A minibinder for a Solimonas DUF305 protein, change by change

Our target was a DUF305 domain-containing protein from Solimonas, or possibly one domain of it. The site was mostly helical, with alanines and leucines set among charged and polar side chains.

The target sequence: MKRISMLLAATLCAFGAFAADPLAQAPDQEFFDKAAVAGMFEVQSSEIALQLGSDPAIKSFAQMMVTDHSAANAKLKSLALAKGVMLPTGLDKDHQAKLEKLKAAKPGKEFDETYADLMEDGHDDAVQLFEKASKKAKDKDVQKLAAETLPTLKHHSEKAEKLDKKRVAP

The starting binder, 75 residues with three helices: QSEDEEFAKYWSEYDKIFDGMSKEQQEKVYDRIRKAAKKLKKENGDDDGTSLAYLKKVFKIAFAAIMEVLEEDKQ

Co-folded model of the target and the binder:
Amino acid sequence: MKRISMLLAATLCAFGAFAADPLAQAPDQEFFDKAAVAGMFEVQSSEIALQLGSDPAIKSFAQMMVTDHSAANAKLKSLALAKGVMLPTGLDKDHQAKLEKLKAAKPGKEFDETYADLMEDGHDDAVQLFEKASKKAKDKDVQKLAAETLPTLKHHSEKAEKLDKKRVAP
Amino acid sequence: QSEDEEFAKYWSEYDKIFDGMSKEQQEKVYDRIRKAAKKLKKENGDDDGTSLAYLKKVFKIAFAAIMEVLEEDKQ
Repeated sequence: MKRISMLLAATLCAFGAFAADPLAQAPDQEFFDKAAVAGMFEVQSSEIALQLGSDPAIKSFAQMMVTDHSAANAKLKSLALAKGVMLPTGLDKDHQAKLEKLKAAKPGKEFDETYADLMEDGHDDAVQLFEKASKKAKDKDVQKLAAETLPTLKHHSEKAEKLDKKRVAP
Repeated sequence: QSEDEEFAKYWSEYDKIFDGMSKEQQEKVYDRIRKAAKKLKKENGDDDGTSLAYLKKVFKIAFAAIMEVLEEDKQ
């Protein structure tokens, strides 16, 4: 008890950033980590789709992803910093692997289907993450940010599903 | 362009600078941001912590912290 508490206090004071100590995590750290990584992935994968996508519907969706997620990411970062939460600066291993899979897809139908599938899966996960945070985040501003973002994520999820089933298939 | 899109562009410029800094510089920046953000909240009381106006104040703190750390290391 007391030894762990002393280490947590010393870690927080000494470096100004939360170390990878599970007992020293800030409130809602898991939400911030997952939301930040997902948001970076949505922007990065969509920037690739703007360059390599073939179907106009894919490119239109990718532009919406860059615009909306860049705005959401900026707000998330500002809130994290206001709460003293350090965000990851890059993708985790799983999202990096998804990005490499997308880059390796053959231009044309294969690329467009790969992108659409990644967008559908990612937004299903994002909707679940933000729904949970809107109700159960420990910080009330985090709950509010999640609730305010959720309509946009649901809209994206609906559009991504339509891309996967109709607009990229002959 | 909306205010949200302009705000995202400002953070993009911040990220370019921050990501190029050393780990030691990044830690100094975070420490400065934490102290100033805590002071901001104390001075502004019940401001809506999710309002764009408040989040823009946090950005100004963050950008100032980067510039201050960069200036310090030139000396």

All structures and binding changes here came from computer predictions, with nothing measured. Changes were always made in the binder, each time to the best design so far.

We began with E5->A, in helix 1, where the glutamate lay against target T67. Once it was introduced, the binder was predicted to be neither tighter nor weaker. Alanine lost the contact, suggesting it mattered little, while binder A37 settled against target A82. We kept the starting design.

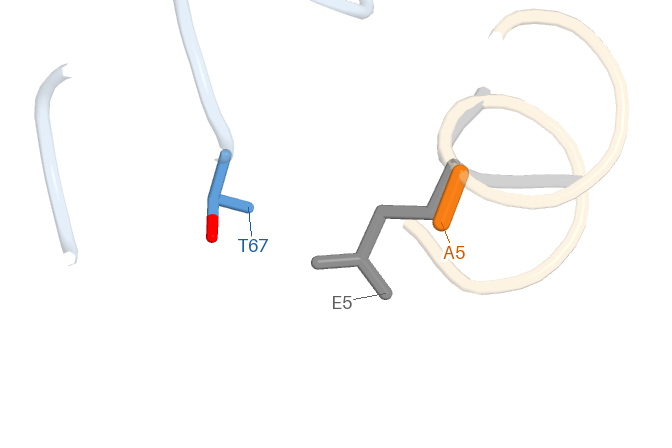
E5->A beside target T67, with the old side chain gray, the new one orange and the target's residues blue. In every panel, a dashed line is a polar contact in that particular model; the text counts only contacts that most of the models share.

Next came I33->V and R34->E in helix 2, with L55->F in helix 3. I33 had touched target L81, R34 nothing consistently, and L55 target K75, S78 and L79. In the model, these changes appeared to compromise binding severely. No reliable pose emerged. Phenylalanine may have crowded the leucine's place, but we couldn't separate the three.

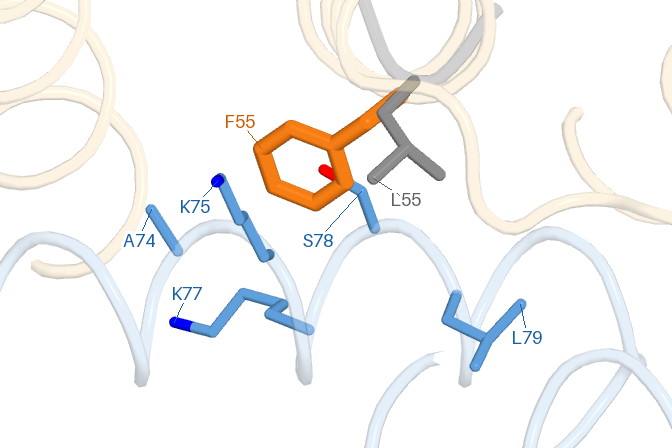
L55->F overlaid on the earlier pose, with target A74, K75, K77, S78 and L79.

The next mutant combined D4->T, D15->L, F18->Y and R34->N. In helix 1, D4 and D15 had formed salt bridges with target K75 and K77, and F18 had grazed target T89; R34 had no lasting partner. For predicted binding, the set was very harmful. The binder could not be placed confidently, perhaps because two charge pairs disappeared at once.

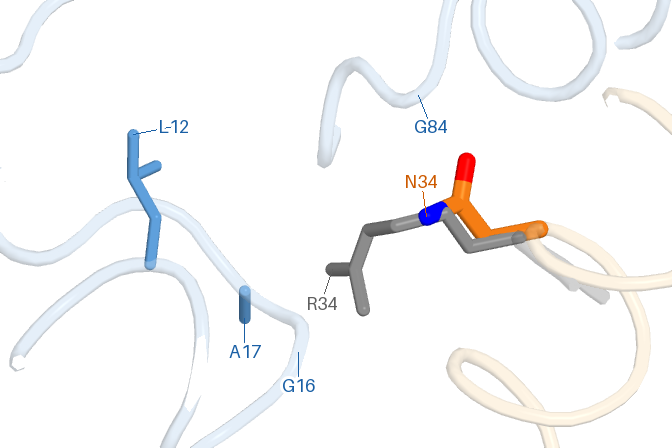
R34->N overlaid on the earlier pose, with target L12, G16, A17 and G84.

Then we had Q1->M, R32->K and A37->I. The first two residues had no steady target contact, while A37, in helix 2, brushed target L81 and A82. Predicted binding was enhanced, and this became the best design so far. I37 packed against target A82, which binder V58 released. Binder F7 gained target K75, and binder L55's backbone hydrogen-bonded to target S78. The larger hydrophobic side chain plausibly filled a gap, although it was never tested alone.

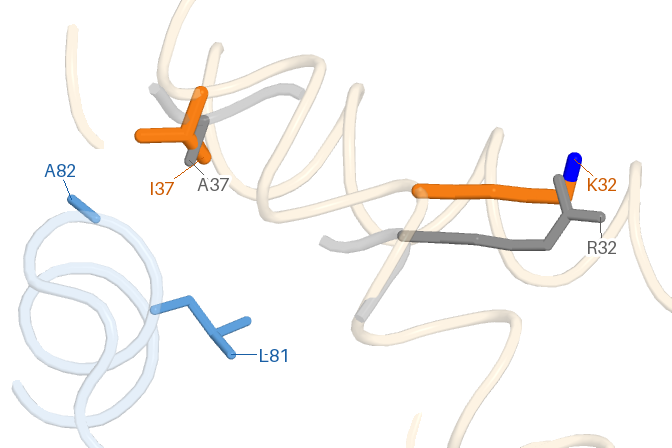
A37->I and R32->K, with target L81 and A82.

S12->Q changed a helix 1 serine with no regular partner on the target. In the prediction, this variant looked neither better nor worse than the best design so far. Glutamine only skimmed target S70, probably too lightly to matter, and we kept the serine.

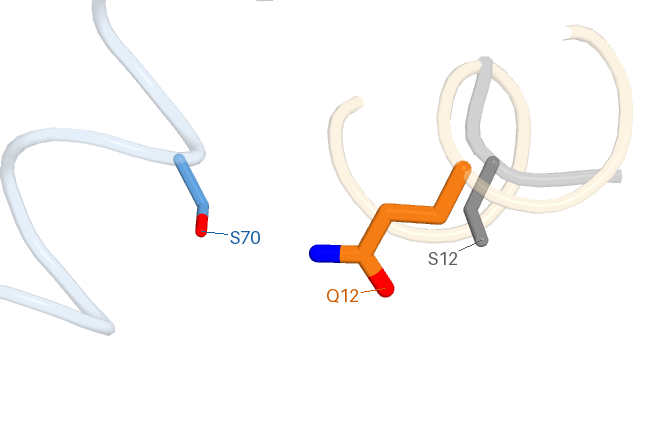
S12->Q near target S70.

F7->L, E27->A and V58->A came together. F7, in helix 1, had rested on target A74 and K75, and V58, in helix 3, on target S78; E27 had no stable contact. By the calculation, this was likely a major setback. L7 held only A74, A58 hardly reached the target, and binder Y30 lost target L81. Shrinking two hydrophobic side chains probably loosened the packing.

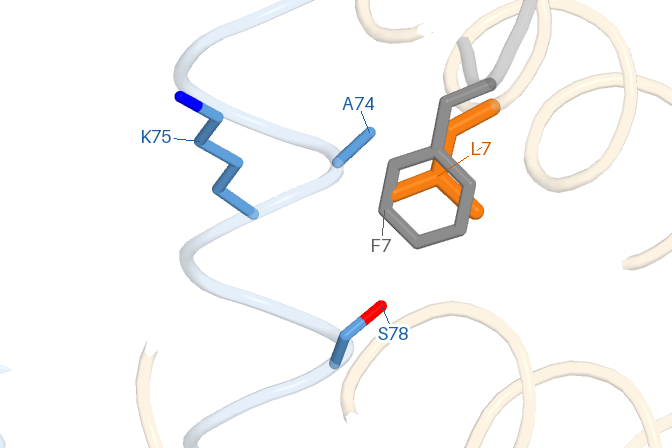
F7->L with target A74, K75 and S78.

G49->Q lay in the loop before helix 3, where glycine just reached target L79 and D141. With it, the modelled binder became tighter, and we carried it forward. Glutamine hydrogen-bonded to target K83 and packed against D141, while binder V58 gained target L81. A long, neutral, polar side chain seemed well suited to spanning those oppositely charged residues.

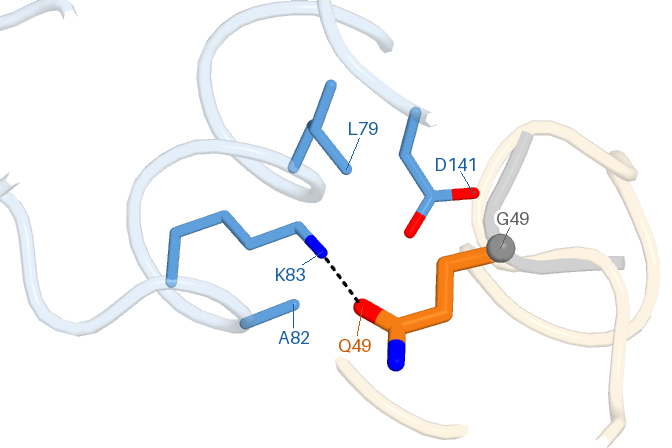
G49->Q with target L79, A82, K83 and D141.

W11->H changed a helix 1 tryptophan that covered target A74, K77, S78 and L81 and hydrogen-bonded to S78. Computationally, it appeared to compromise binding badly. Histidine kept that hydrogen bond and added one to the backbone of A74, but no longer packed on S78 or L81. Binder I33 also lost L81. Hydrogen bonds apparently could not replace the broad ring's coverage.

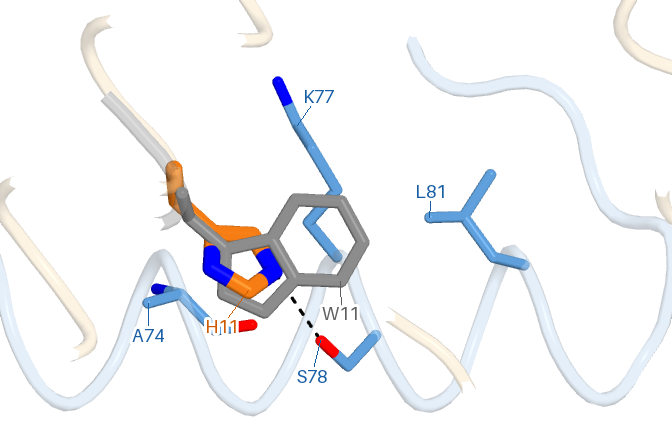
W11->H with target A74, K77, S78 and L81.

I33->M replaced the helix 2 isoleucine resting on target L81. For expected binding, it was harmful. Methionine still touched L81, although binder F7 lost target K75. The contacts explained little; perhaps the stiffer, branched isoleucine supported the helices better.

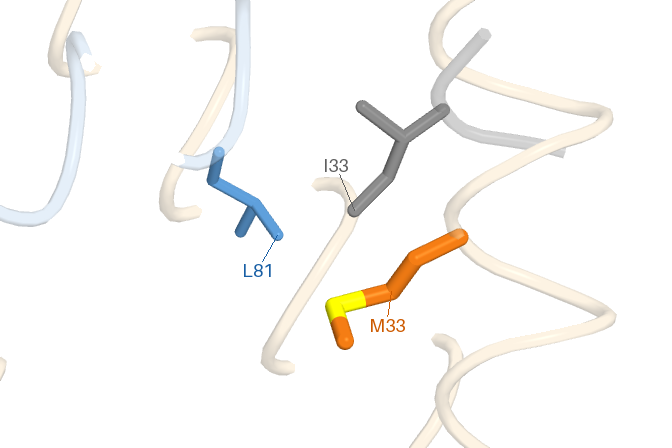
I33->M beside target L81.

The following mutant carried E6->Q, S12->Q, T50->S and K56->M. Only T50, in the loop, had steady contacts, with target D141, K144 and L145. Computed binding was enhanced, making this the best design so far. S50 kept D141 and L145, and binder Q49's backbone gained a hydrogen bond to D141. Q12 again skimmed target S70, while Q6 and M56 had no partners. The smaller serine may have let the loop settle, but no single change could take the credit.

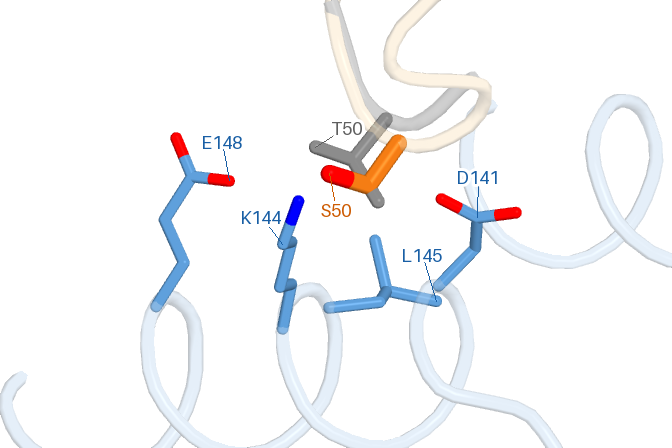
T50->S with target D141, K144, L145 and E148.

E3->P sat near the start of helix 1, where glutamate made no lasting target contact. The modelled variant looked about as good as the best design so far, which we retained. Proline made no contact either, and was probably tolerated because a helix's first turn can do without its backbone hydrogen.

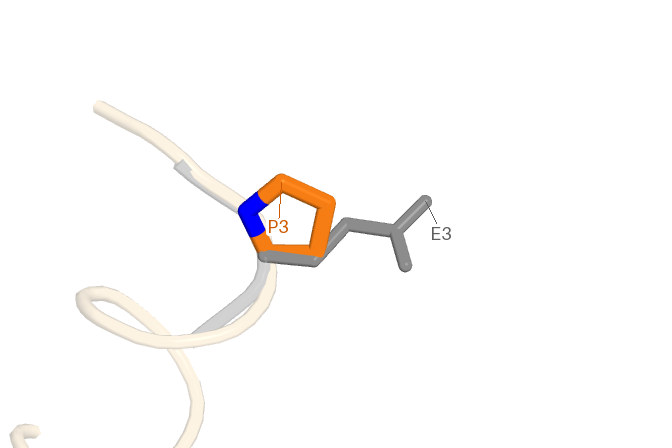
E3->P with the old binder overlaid on the new pose and no target residue close enough to draw.

Next were D4->E, W11->R, D48->K and L55->Q. D4 had paired with target K75, loop residue D48 had sat near the like-charged target D141, and W11 and L55 had both packed around target S78. The model made this likely a large setback. The pose shifted, E4 and K48 had no steady partners, R11 held only S78, and Q55 scarcely touched the target. Making two central hydrophobic residues polar probably undid the fit.

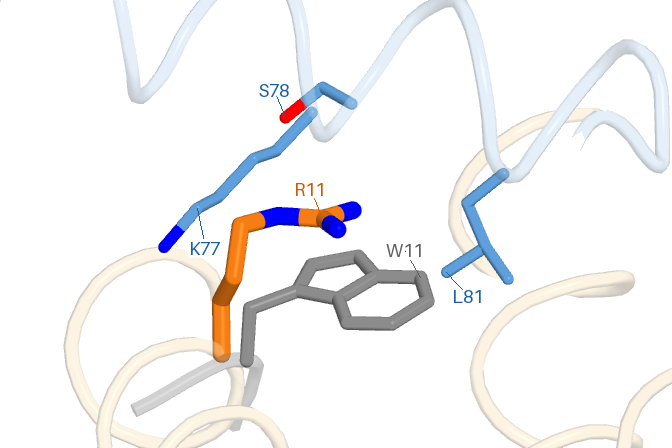
W11->R with target K77, S78 and L81, the old binder overlaid on the new pose.

D4->W also changed the aspartate paired with target K75, this time alone. Once it was introduced, the binder was predicted to be weaker. Tryptophan lay against K75, but the salt bridge was gone, and binder F7 and L55 both lost that lysine. A well-placed charge seemed more useful here than bulk.

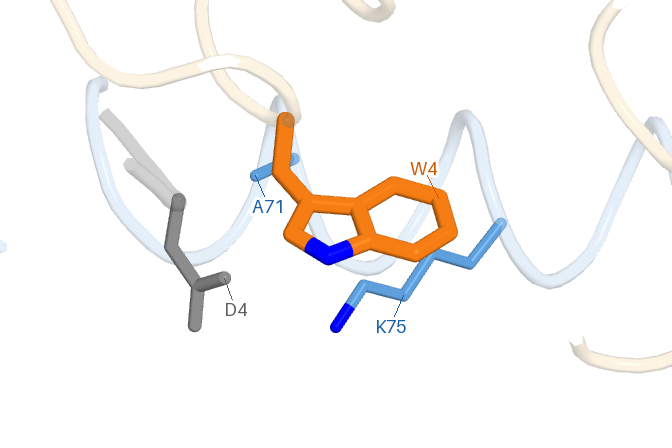
D4->W with target A71 and K75.

Another mutant joined E5->L, F7->N, D48->S and F59->Y. E5 had touched target T67, and F7 target A74, K75 and S78. D48 had neighboured target D141, and F59, in helix 3, had grazed S78. In the model, binding appeared heavily compromised. S48 hydrogen-bonded to D141, but L5 and N7 made only glancing contacts, and Y59 no steady ones. Losing the ring at position 7 may have outweighed any relief of charge repulsion.

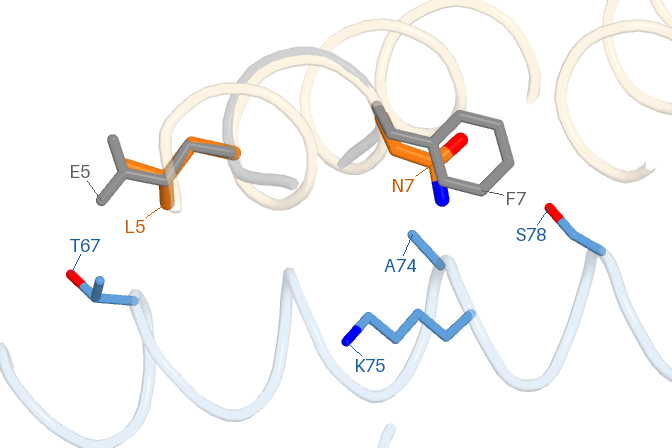
F7->N and E5->L with target T67, A74, K75 and S78, the old binder overlaid on the new pose.

Then came E5->N, Y30->W, S50->D and L55->V. On the target, E5 had met T67, helix 2's Y30 had met L81 and M86, S50 had met D141 and L145, and L55 had met K75, S78 and L79. For predicted binding, this was very harmful. There was no trustworthy pose to inspect. Possible causes included placing a negative charge beside D141 and resizing two packing residues.

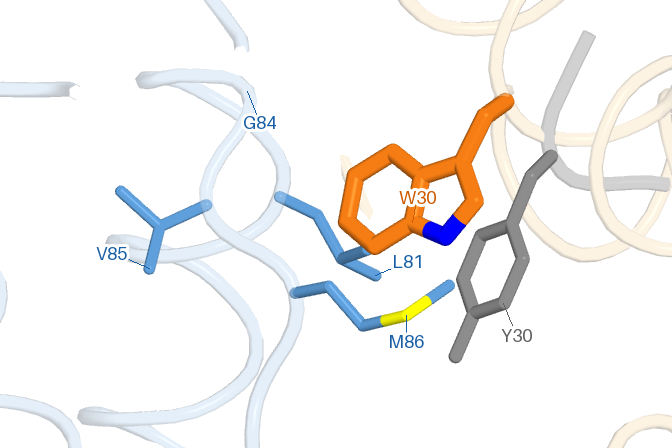
Y30->W with target L81, G84, V85 and M86.

Y30->L, I33->M and V58->H changed three residues that all touched target L81, with Y30 also reaching target M86 and V58 target S78. Computed binding was greatly diminished, and the pose was uncertain. I33->M had already scored poorly alone, and the other changes may have further disturbed the hydrophobic cluster around L81.

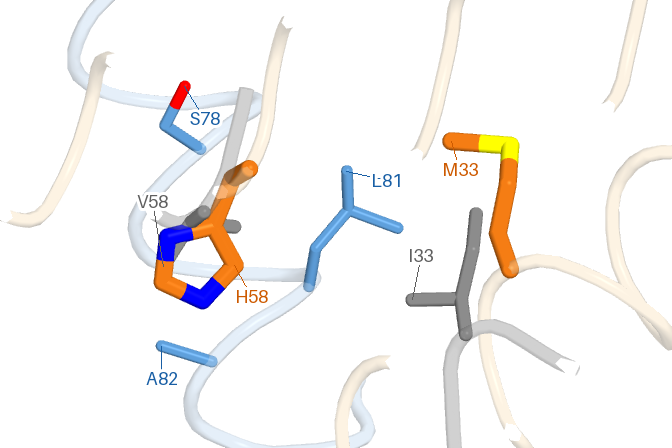
V58->H and I33->M with target S78, L81 and A82.

W11->S came with Y54->M, L55->S and A62->I in helix 3. W11 and L55 had flanked target S78, while Y54 and A62 had brushed target A82 and L81, respectively. In the prediction, this variant looked far worse than the best design so far. No dependable pose was found, plausibly because two small serines left the middle of the interface hollow.

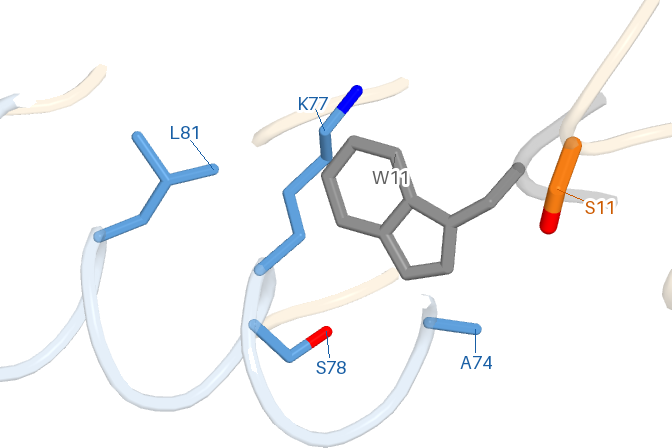
W11->S overlaid on the earlier pose, with target A74, K77, S78 and L81.

The best design overall therefore carried Q1->M, E6->Q, S12->Q, R32->K, A37->I, G49->Q, T50->S and K56->M. It was predicted to bind far better than the start, with a confidently modelled interface.

Its sequence: MSEDEQFAKYWQEYDKIFDGMSKEQQEKVYDKIRKAIKKLKKENGDDDQSSLAYLMKVFKIAFAAIMEVLEEDKQ

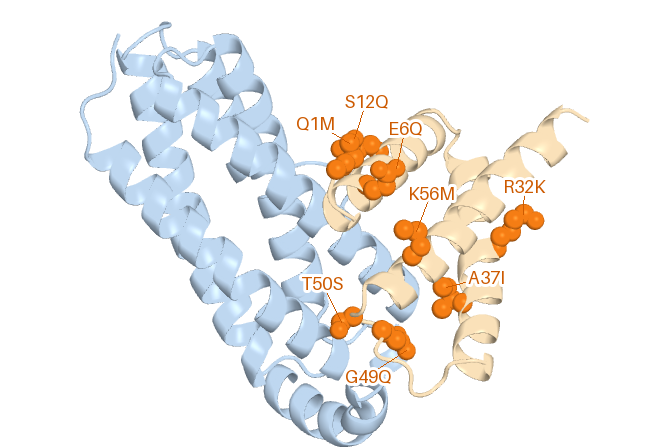
The final complex, with the target pale blue, the binder pale orange and side chains that differ from the start as orange spheres.

So what did this target want? The predictions favored a hydrophobic face along the target helix from A74 to A82. That meant large aromatic rings at binder positions 7 and 11, tyrosine at 30, and aliphatic side chains at 33, 37, 55 and 58. Around it, they favored aspartates at binder positions 4 and 15 facing target K75 and K77, and a neutral polar loop, with Q49 and S50 beside target D141. The evidence was clearest for binder D4, W11, I33 and Q49, each tested by a single change; the rest came from contacts and combined changes.

Binder positions 3, 5 and 12 tolerated the single changes tried. The predictions argued against shrinking the central hydrophobic residues or making them polar, against methionine at 33, and against trading the salt bridge at 4 for bulk.